# Swaps at a nanobody interface on a Tox-PAAR-like domain

The target is a bacterial Tox-PAAR-like domain-containing protein, and the chain used here may be only one domain of it. The binder is a nanobody of 117 residues, numbered straight along its chain.

Target sequence: MFPASTKQAGQCFAFPDVCKTPSPGGPVPIPYPNIGMVMQVQQESTKVKFAGKGAVTKKSKMNRSQGDEAGTAGGVVSNQNMGPVAYKQGSDKVKVEGQPTQHLTAMTGHNGSNANMPAGLQVVPSQVRVLVGL

Starting binder sequence: QVQLQESGGGLVQAGGSLRLSCKASGITFRTNPVTWYRQAPGKERELVALITIYDHTKTVDSVKGRFTISRDNVQNTVYLEMNNLKPEDTAVYYCNALDPLRLPTYWGQGTQVTVSS

Predicted starting complex, target first:
Amino acid sequence: MFPASTKQAGQCFAFPDVCKTPSPGGPVPIPYPNIGMVMQVQQESTKVKFAGKGAVTKKSKMNRSQGDEAGTAGGVVSNQNMGPVAYKQGSDKVKVEGQPTQHLTAMTGHNGSNANMPAGLQVVPSQVRVLVGL
Amino acid sequence: QVQLQESGGGLVQAGGSLRLSCKASGITFRTNPVTWYRQAPGKERELVALITIYDHTKTVDSVKGRFTISRDNVQNTVYLEMNNLKPEDTAVYYCNALDPLRLPTYWGQGTQVTVSS
């Protein structure tokens, strides 16, 4: 059983988010951390709440991320920095509005819809009262 | 001021076991999630395992069933127990801690693991 993700709080983390970074000799690839703040999600459930806040599902996205601000020439895959963070999977057992609910340790893709770093995880819980099975 | 120090690496035969440690000062693992990463020569640093402050764990599929992450809050140390080691597990292993309040991450210097056939 894992704490369910909600809009109340939480953080998703990935490394390395490799972005091209301006330098005197031209852009160079630099690895960055990438952090998605779950309280910034959009398309969370408005019908189902866990612990008083909207449930986060596979449909929900954080439209911006933190950590790669200096990589202004863009991610080596996504061609952007500070891009979206999206959930990749979620619970096989609990769905909210037809979508897998998300949870602590859920897998995320970072910095772009074509994720610049596809191997991220939710590492900080949103809340600890409502637990979901995987 | 924050320091993470990995230890326990070395040379081991395929099928063998190692226990890596990551000891922290300046932060506490009671309140900071910890990840193990590894980096093989010529490759990007890759996620291996996570432990959260509530002891929920995740391991990547390539090491599932062979590697176990755990924490000792008294010693302020996180462990990676590695069993049934394979030559493809050869890498420098790094621990990483995330400070959820300040958002900087902290890395250790790494410990070399070499698995011979």

The site on the target is largely hydrophobic. Its strands supply F13, V18, I35, L121, V123 and V124, among others, and loops add M1, F2, P3, F15, L104, P125 and V128. In the starting design, the binder's CDR2 lies over L104, L121, V123 and the P125 to V128 stretch, CDR3 reaches Q11, F13, I35 and V124, and framework residues such as Y37 and W107 cover F13 and F15.

Everything said here about structure and binding comes from computer prediction, not from measurement. Each candidate changes one binder residue of the running best, which at first is the starting design.

## N96I

Binder residue N96, in CDR3, becomes isoleucine, trading a polar amide for a greasy branched chain. Could this swap strengthen the binder's predicted hold on the target?

No, it is predicted to weaken binding by a wide margin, and the starting design remains the running best. N96 packs against the target's F13, but with I96 the model finds no placement it trusts. Isoleucine might seem a natural partner for a phenylalanine, so the result suggests that the amide's polarity matters here.

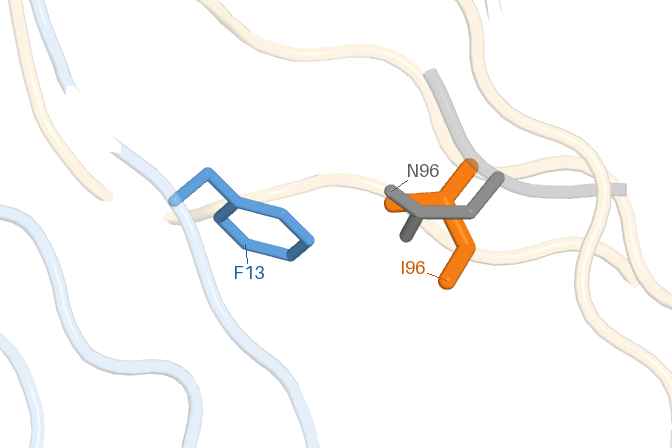
Close-up of N96I beside target residue F13, with the old side chain in gray, the new one in orange and the target in blue. Dashes in these pictures mark polar contacts in a single prediction; the discussion ignores those that don't recur across predictions.

## Y54F

Binder residue Y54, in CDR2, loses its hydroxyl and keeps its ring. Y54F: keep or toss, binding-wise?

Toss; binding is predicted to worsen greatly, and the running best is unchanged. Y54 packs on the target's P125 and V128, while the F54 candidate yields no dependable pose. The old contacts include no hydrogen bond from the hydroxyl to the target, so they don't explain so large a drop.

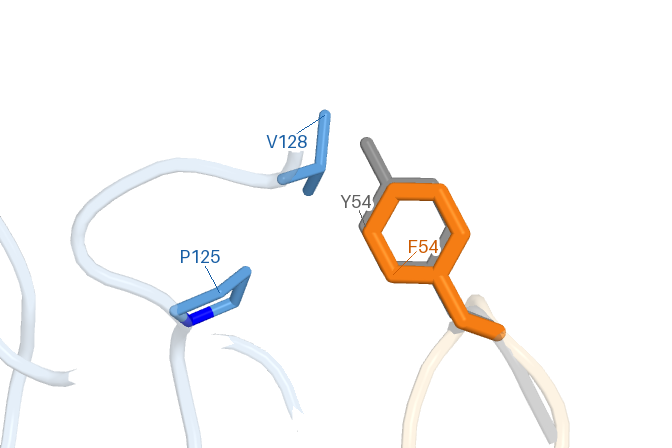
Close-up of Y54F near target residues P125 and V128, with the variant laid onto the earlier design's pose.

## T52V

Binder residue T52, also in CDR2, becomes valine, close in size but without the hydroxyl. Is the T52V variant a poorer binder of the target than the running best?

No, it is predicted to be an equivalent binder, and the running best stays as it was. T52 packs on the target's L104; V52 does too, and adds V123. Nearby, I53 picks up P125, but Y54 lets go of P125 and H56 loses its hydrogen bond to the backbone of M1. A plausible reading is that the added hydrophobic contact and the losses roughly cancel.

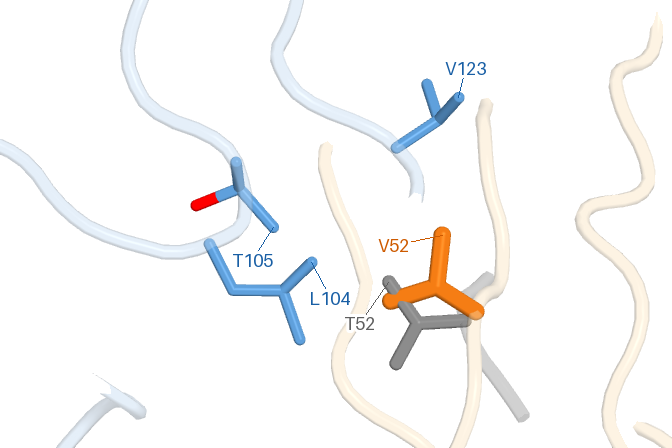
Close-up of T52V near target residues L104, T105 and V123.

## P33K

Binder residue P33, in CDR1, becomes lysine, so a compact, uncharged side chain gives way to a long, positively charged one. Assume P33K were introduced. Is binding to the target predicted to drop?

Yes, it's predicted to drop sharply, and the swap is not carried forward. P33 packs on the target's V123, whereas K33 leaves the model without a convincing pose. The likely problem is a charge set against a valine, which offers it nothing in return.

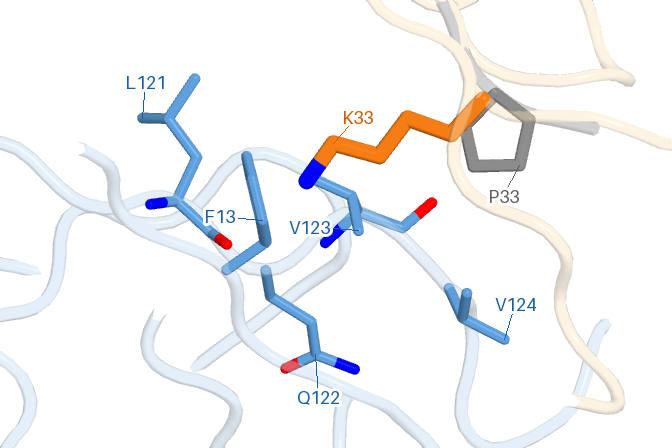
Close-up of P33K near target residues F13, L121, Q122, V123 and V124, with the variant laid onto the earlier design's pose.

## L103V

Binder residue L103, in CDR3, becomes valine, which is slightly smaller and just as hydrophobic. Could L103V improve predicted binding to the target?

No, binding is predicted to stay level, so the running best is kept. L103 packs on the target's I35; V103 holds that contact and also touches Q66, while the binder's L98 gains V123. The gains bring no predicted benefit. The level result probably reflects how alike the two side chains are.

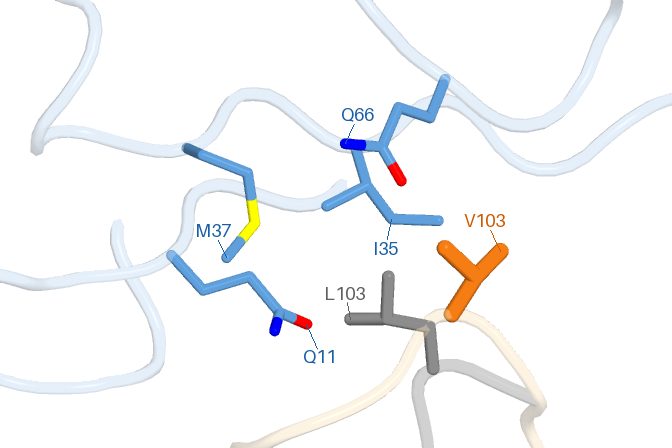
Close-up of L103V near target residues Q11, I35, M37 and Q66.

## P100K

Binder residue P100, in CDR3, becomes lysine, the same exchange tried at position 33 but in a different loop. P100K: keep or toss?

Keep; binding is predicted to improve, and this candidate becomes the running best. Before and after the swap, residue 100 makes a hydrogen bond through its own backbone to the target's Q11 and packs on V124. What is new is that the binder's P33 now reaches V124 as well. Lysine has a long hydrocarbon stretch before its charge, which may let it lie against a valine here while the charge stays in water.

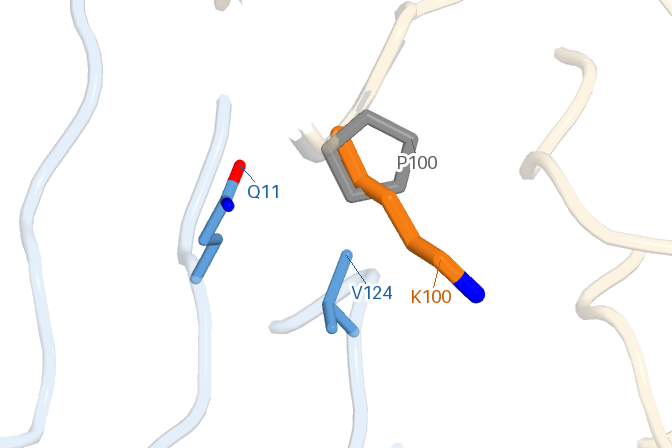
Close-up of P100K near target residues Q11 and V124.

## Y54L

Position 54 in CDR2 comes up again, now on the P100K background, with leucine replacing the aromatic ring. Is the Y54L variant a poorer binder than the running best?

No, it is predicted to be a better one, and it is carried forward together with K100. In the running best Y54 packs on the target's V128; L54 packs on P125 instead. A flexible hydrophobic chain seems to suit this patch. Leucine has no hydroxyl either, so losing that group cannot by itself account for the poor showing of Y54F, though the two swaps were tried on different backgrounds.

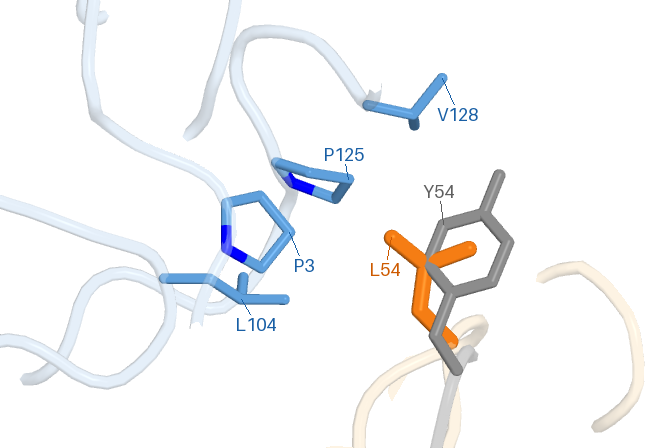
Close-up of Y54L near target residues P3, L104, P125 and V128.

## P33N

Binder residue P33 in CDR1 now becomes asparagine, small and polar but uncharged. Suppose P33N is introduced. Should predicted binding fall?

Yes, it is predicted to fall steeply, so proline stays. P33 packs on the target's V123 and V124. N33 keeps V123 and even gains a side-chain hydrogen bond to that residue's backbone, but it loses V124; elsewhere, the binder's L98 picks up F13. One hydrogen bond evidently doesn't rescue the candidate. As with P33K, a polar group probably sits poorly against these valines.

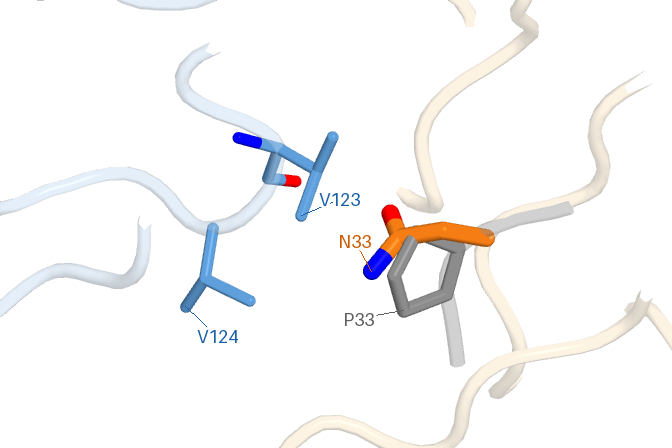
Close-up of P33N near target residues V123 and V124.

## L101D

Binder residue L101, in CDR3, has no steady contact with the target. Here it becomes aspartate, exchanging a hydrophobic side chain for a negatively charged one. Would L101D be expected to make the binder hold the target more tightly?

Yes, it is predicted to boost binding, and D101 joins K100 and L54 in the running best. D101 has no steady contact with the target either. The changes appear elsewhere: the binder's E44 now packs on P16, and L54 adds V128. How a swap at position 101 would bring these about isn't clear from the contacts. An exposed leucine is often better replaced by a polar residue, but that is only a possible reason.

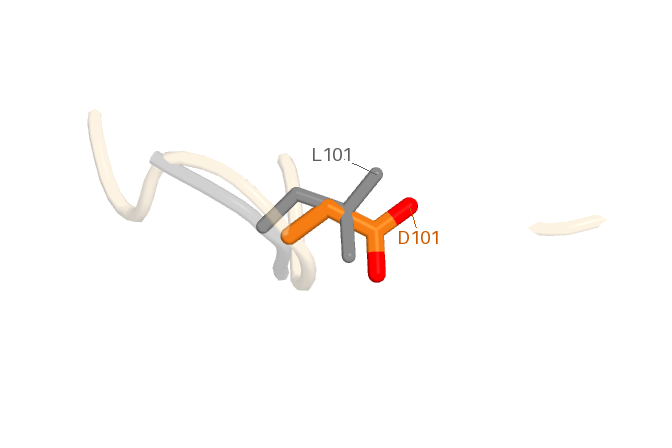
Close-up of L101D, where no target residue is close enough to be drawn.

## L50F

Binder residue L50, in CDR2, becomes phenylalanine, which is still hydrophobic but bulkier and aromatic. Keep L50F or toss it?

Toss; predicted binding worsens greatly, and the running best keeps its leucine. L50 packs on the target's L121 and V123, and the F50 candidate gives no pose worth trusting. The ring is probably too large for the space leucine fills.

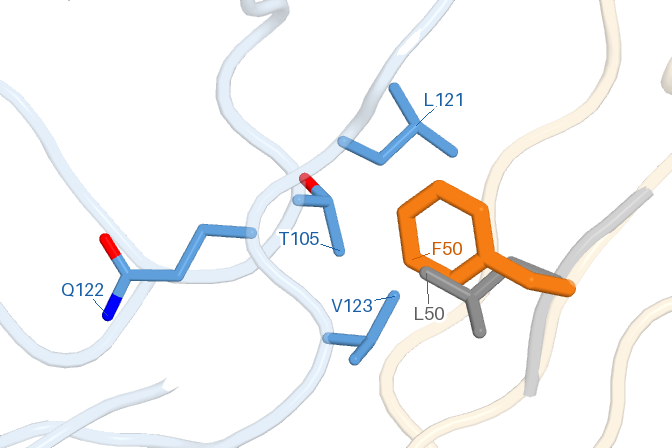
Close-up of L50F near target residues T105, L121, Q122 and V123, with the variant laid onto the earlier design's pose.

## L50W

The same leucine becomes tryptophan, the largest side chain of all. Is the L50W variant a poorer binder than the running best?

Yes, by a large margin in the prediction, and it is set aside. The contacts of L50 with the target's L121 and V123 give way to a model with no reliable arrangement. Excess bulk is again the likeliest cause.

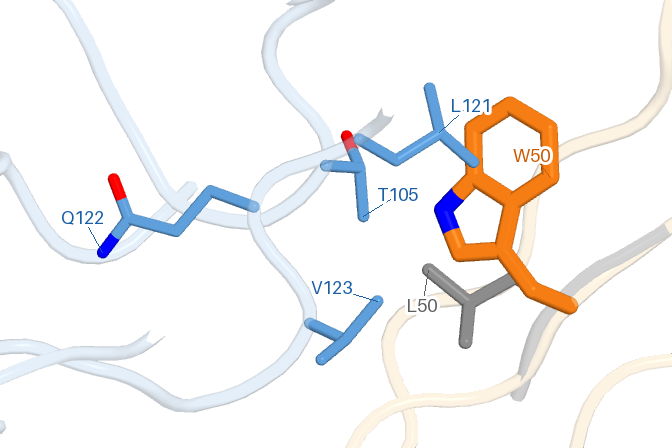
Close-up of L50W near target residues T105, L121, Q122 and V123, with the variant laid onto the earlier design's pose.

## T52R

Binder residue T52 in CDR2 becomes arginine, long and positively charged. With T52R in place, is binding predicted to drop?

Yes, and heavily, so threonine is retained. T52 packs on the target's L104, but R52 leaves the binder without a settled pose. Valine was tolerated at this position, which suggests that the trouble lies in arginine's size, its charge or both.

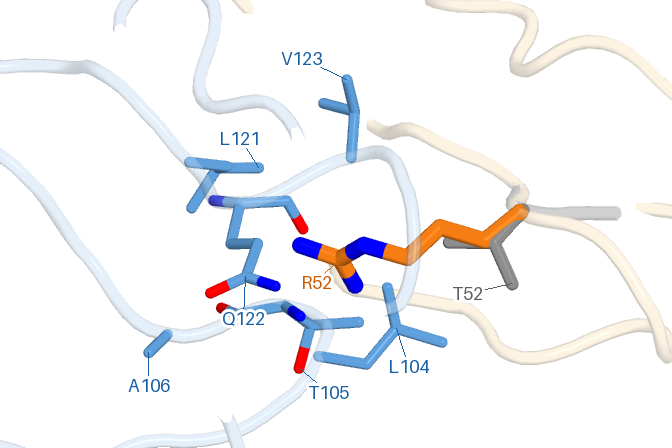
Close-up of T52R near target residues L104, T105, A106, L121, Q122 and V123, with the variant laid onto the earlier design's pose.

## N96D

Binder residue N96 in CDR3 becomes aspartate, almost the same shape but negatively charged. Could N96D raise the predicted affinity for the target?

No, the swap is predicted to lower affinity severely, and asparagine stays. N96 packs on the target's F13; for D96 no trustworthy pose emerges. With size nearly constant, the added charge is the natural suspect. Taken with N96I, this hints that the position favors a side chain both polar and neutral.

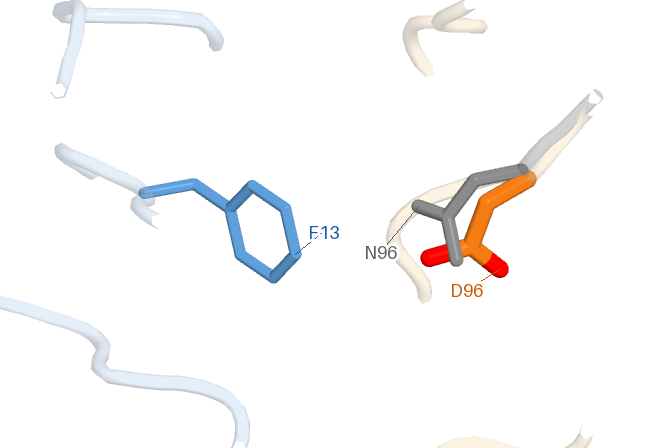
Close-up of N96D beside target residue F13.

## L50Q

Binder residue L50 becomes glutamine, similar in length but ending in a polar amide. L50Q: keep or toss?

Toss; binding is predicted to be far worse, and the running best stands. L50's packing on the target's L121 and V123 is replaced by no credible pose. A polar amide facing two hydrophobic side chains is a likely mismatch.

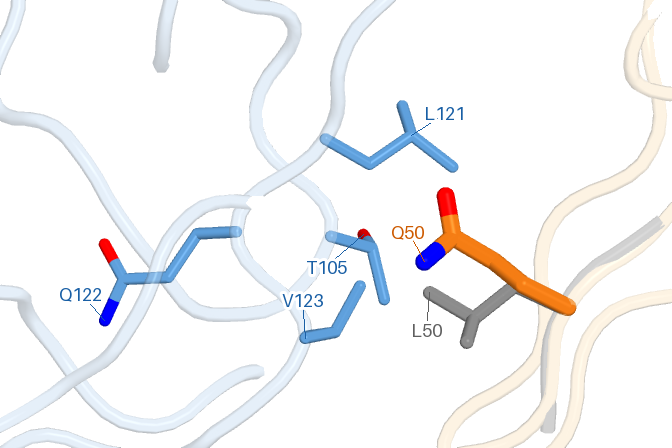
Close-up of L50Q near target residues T105, L121, Q122 and V123, with the variant laid onto the earlier design's pose.

## L50I

Binder residue L50 becomes isoleucine, with the same atoms branched differently. Is the L50I variant a poorer binder of the target than the running best?

Yes, it is predicted to be much poorer, and it is not carried forward. I50 still packs on the target's L121 and V123, so the loss shows up elsewhere: the binder's L54 no longer reaches L104, and H56 gives up its hydrogen bond to the backbone of M1. The shape of the side chain may matter here as well as its hydrophobicity.

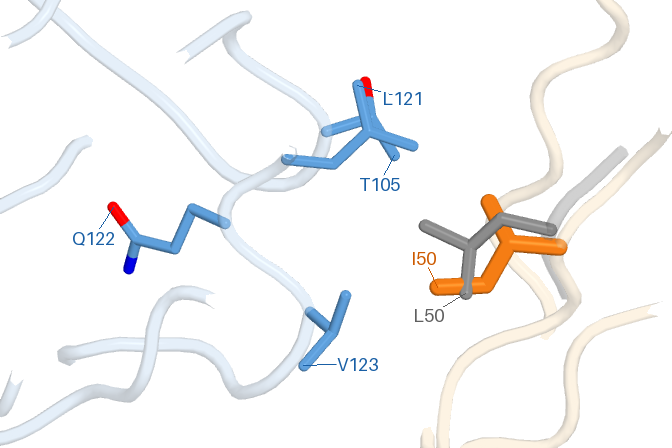
Close-up of L50I near target residues T105, L121, Q122 and V123.

## The overall best

The best design carries P100K, Y54L and L101D, and is predicted to bind far better than the starting design.

Final binder sequence: QVQLQESGGGLVQAGGSLRLSCKASGITFRTNPVTWYRQAPGKERELVALITILDHTKTVDSVKGRFTISRDNVQNTVYLEMNNLKPEDTAVYYCNALDKDRLPTYWGQGTQVTVSS

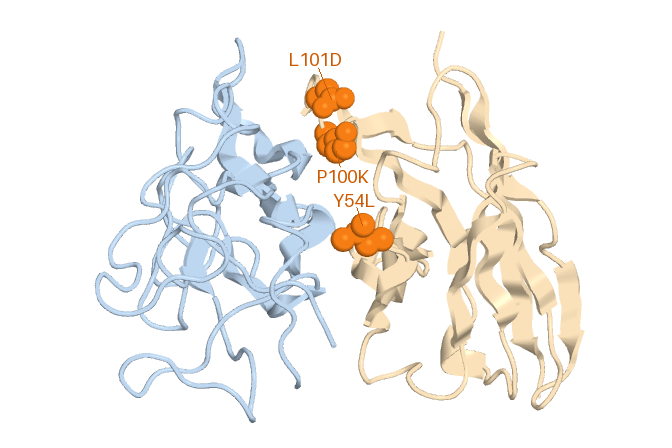
The whole final complex, with the target in pale blue, the binder in pale orange and the side chains that differ from the start as orange spheres.

## What this target wants from a binder

The predictions favor a hydrophobic binder surface in CDR2, matched closely to the target. Position 50, over the target's L121 and V123, is the strictest: leucine outdoes larger, polar and differently branched replacements. Position 54, near L104, P125 and V128, favors leucine over tyrosine, while phenylalanine fared badly in the original background. Position 52, beside L104, accepts threonine or valine but not arginine.

In CDR1, proline at position 33 suits V123 and V124, and both polar replacements are predicted to cost a great deal. In CDR3, position 96 favors neutral, polar asparagine against F13, and position 103 takes leucine or valine against I35. Position 100 gains from lysine while its backbone holds Q11. Aspartate at 101 also helps in the predictions, for reasons the contacts leave open.

What to avoid, then, is lysine at position 33, arginine at 52, aspartate at 96, and any of the tried replacements for L50. Charge is not bad everywhere, since lysine at 100 and aspartate at 101 are both favored. Nor is a kept or added contact a guarantee: P33N gains a hydrogen bond and L50I keeps its packing, yet both are predicted to bind much worse.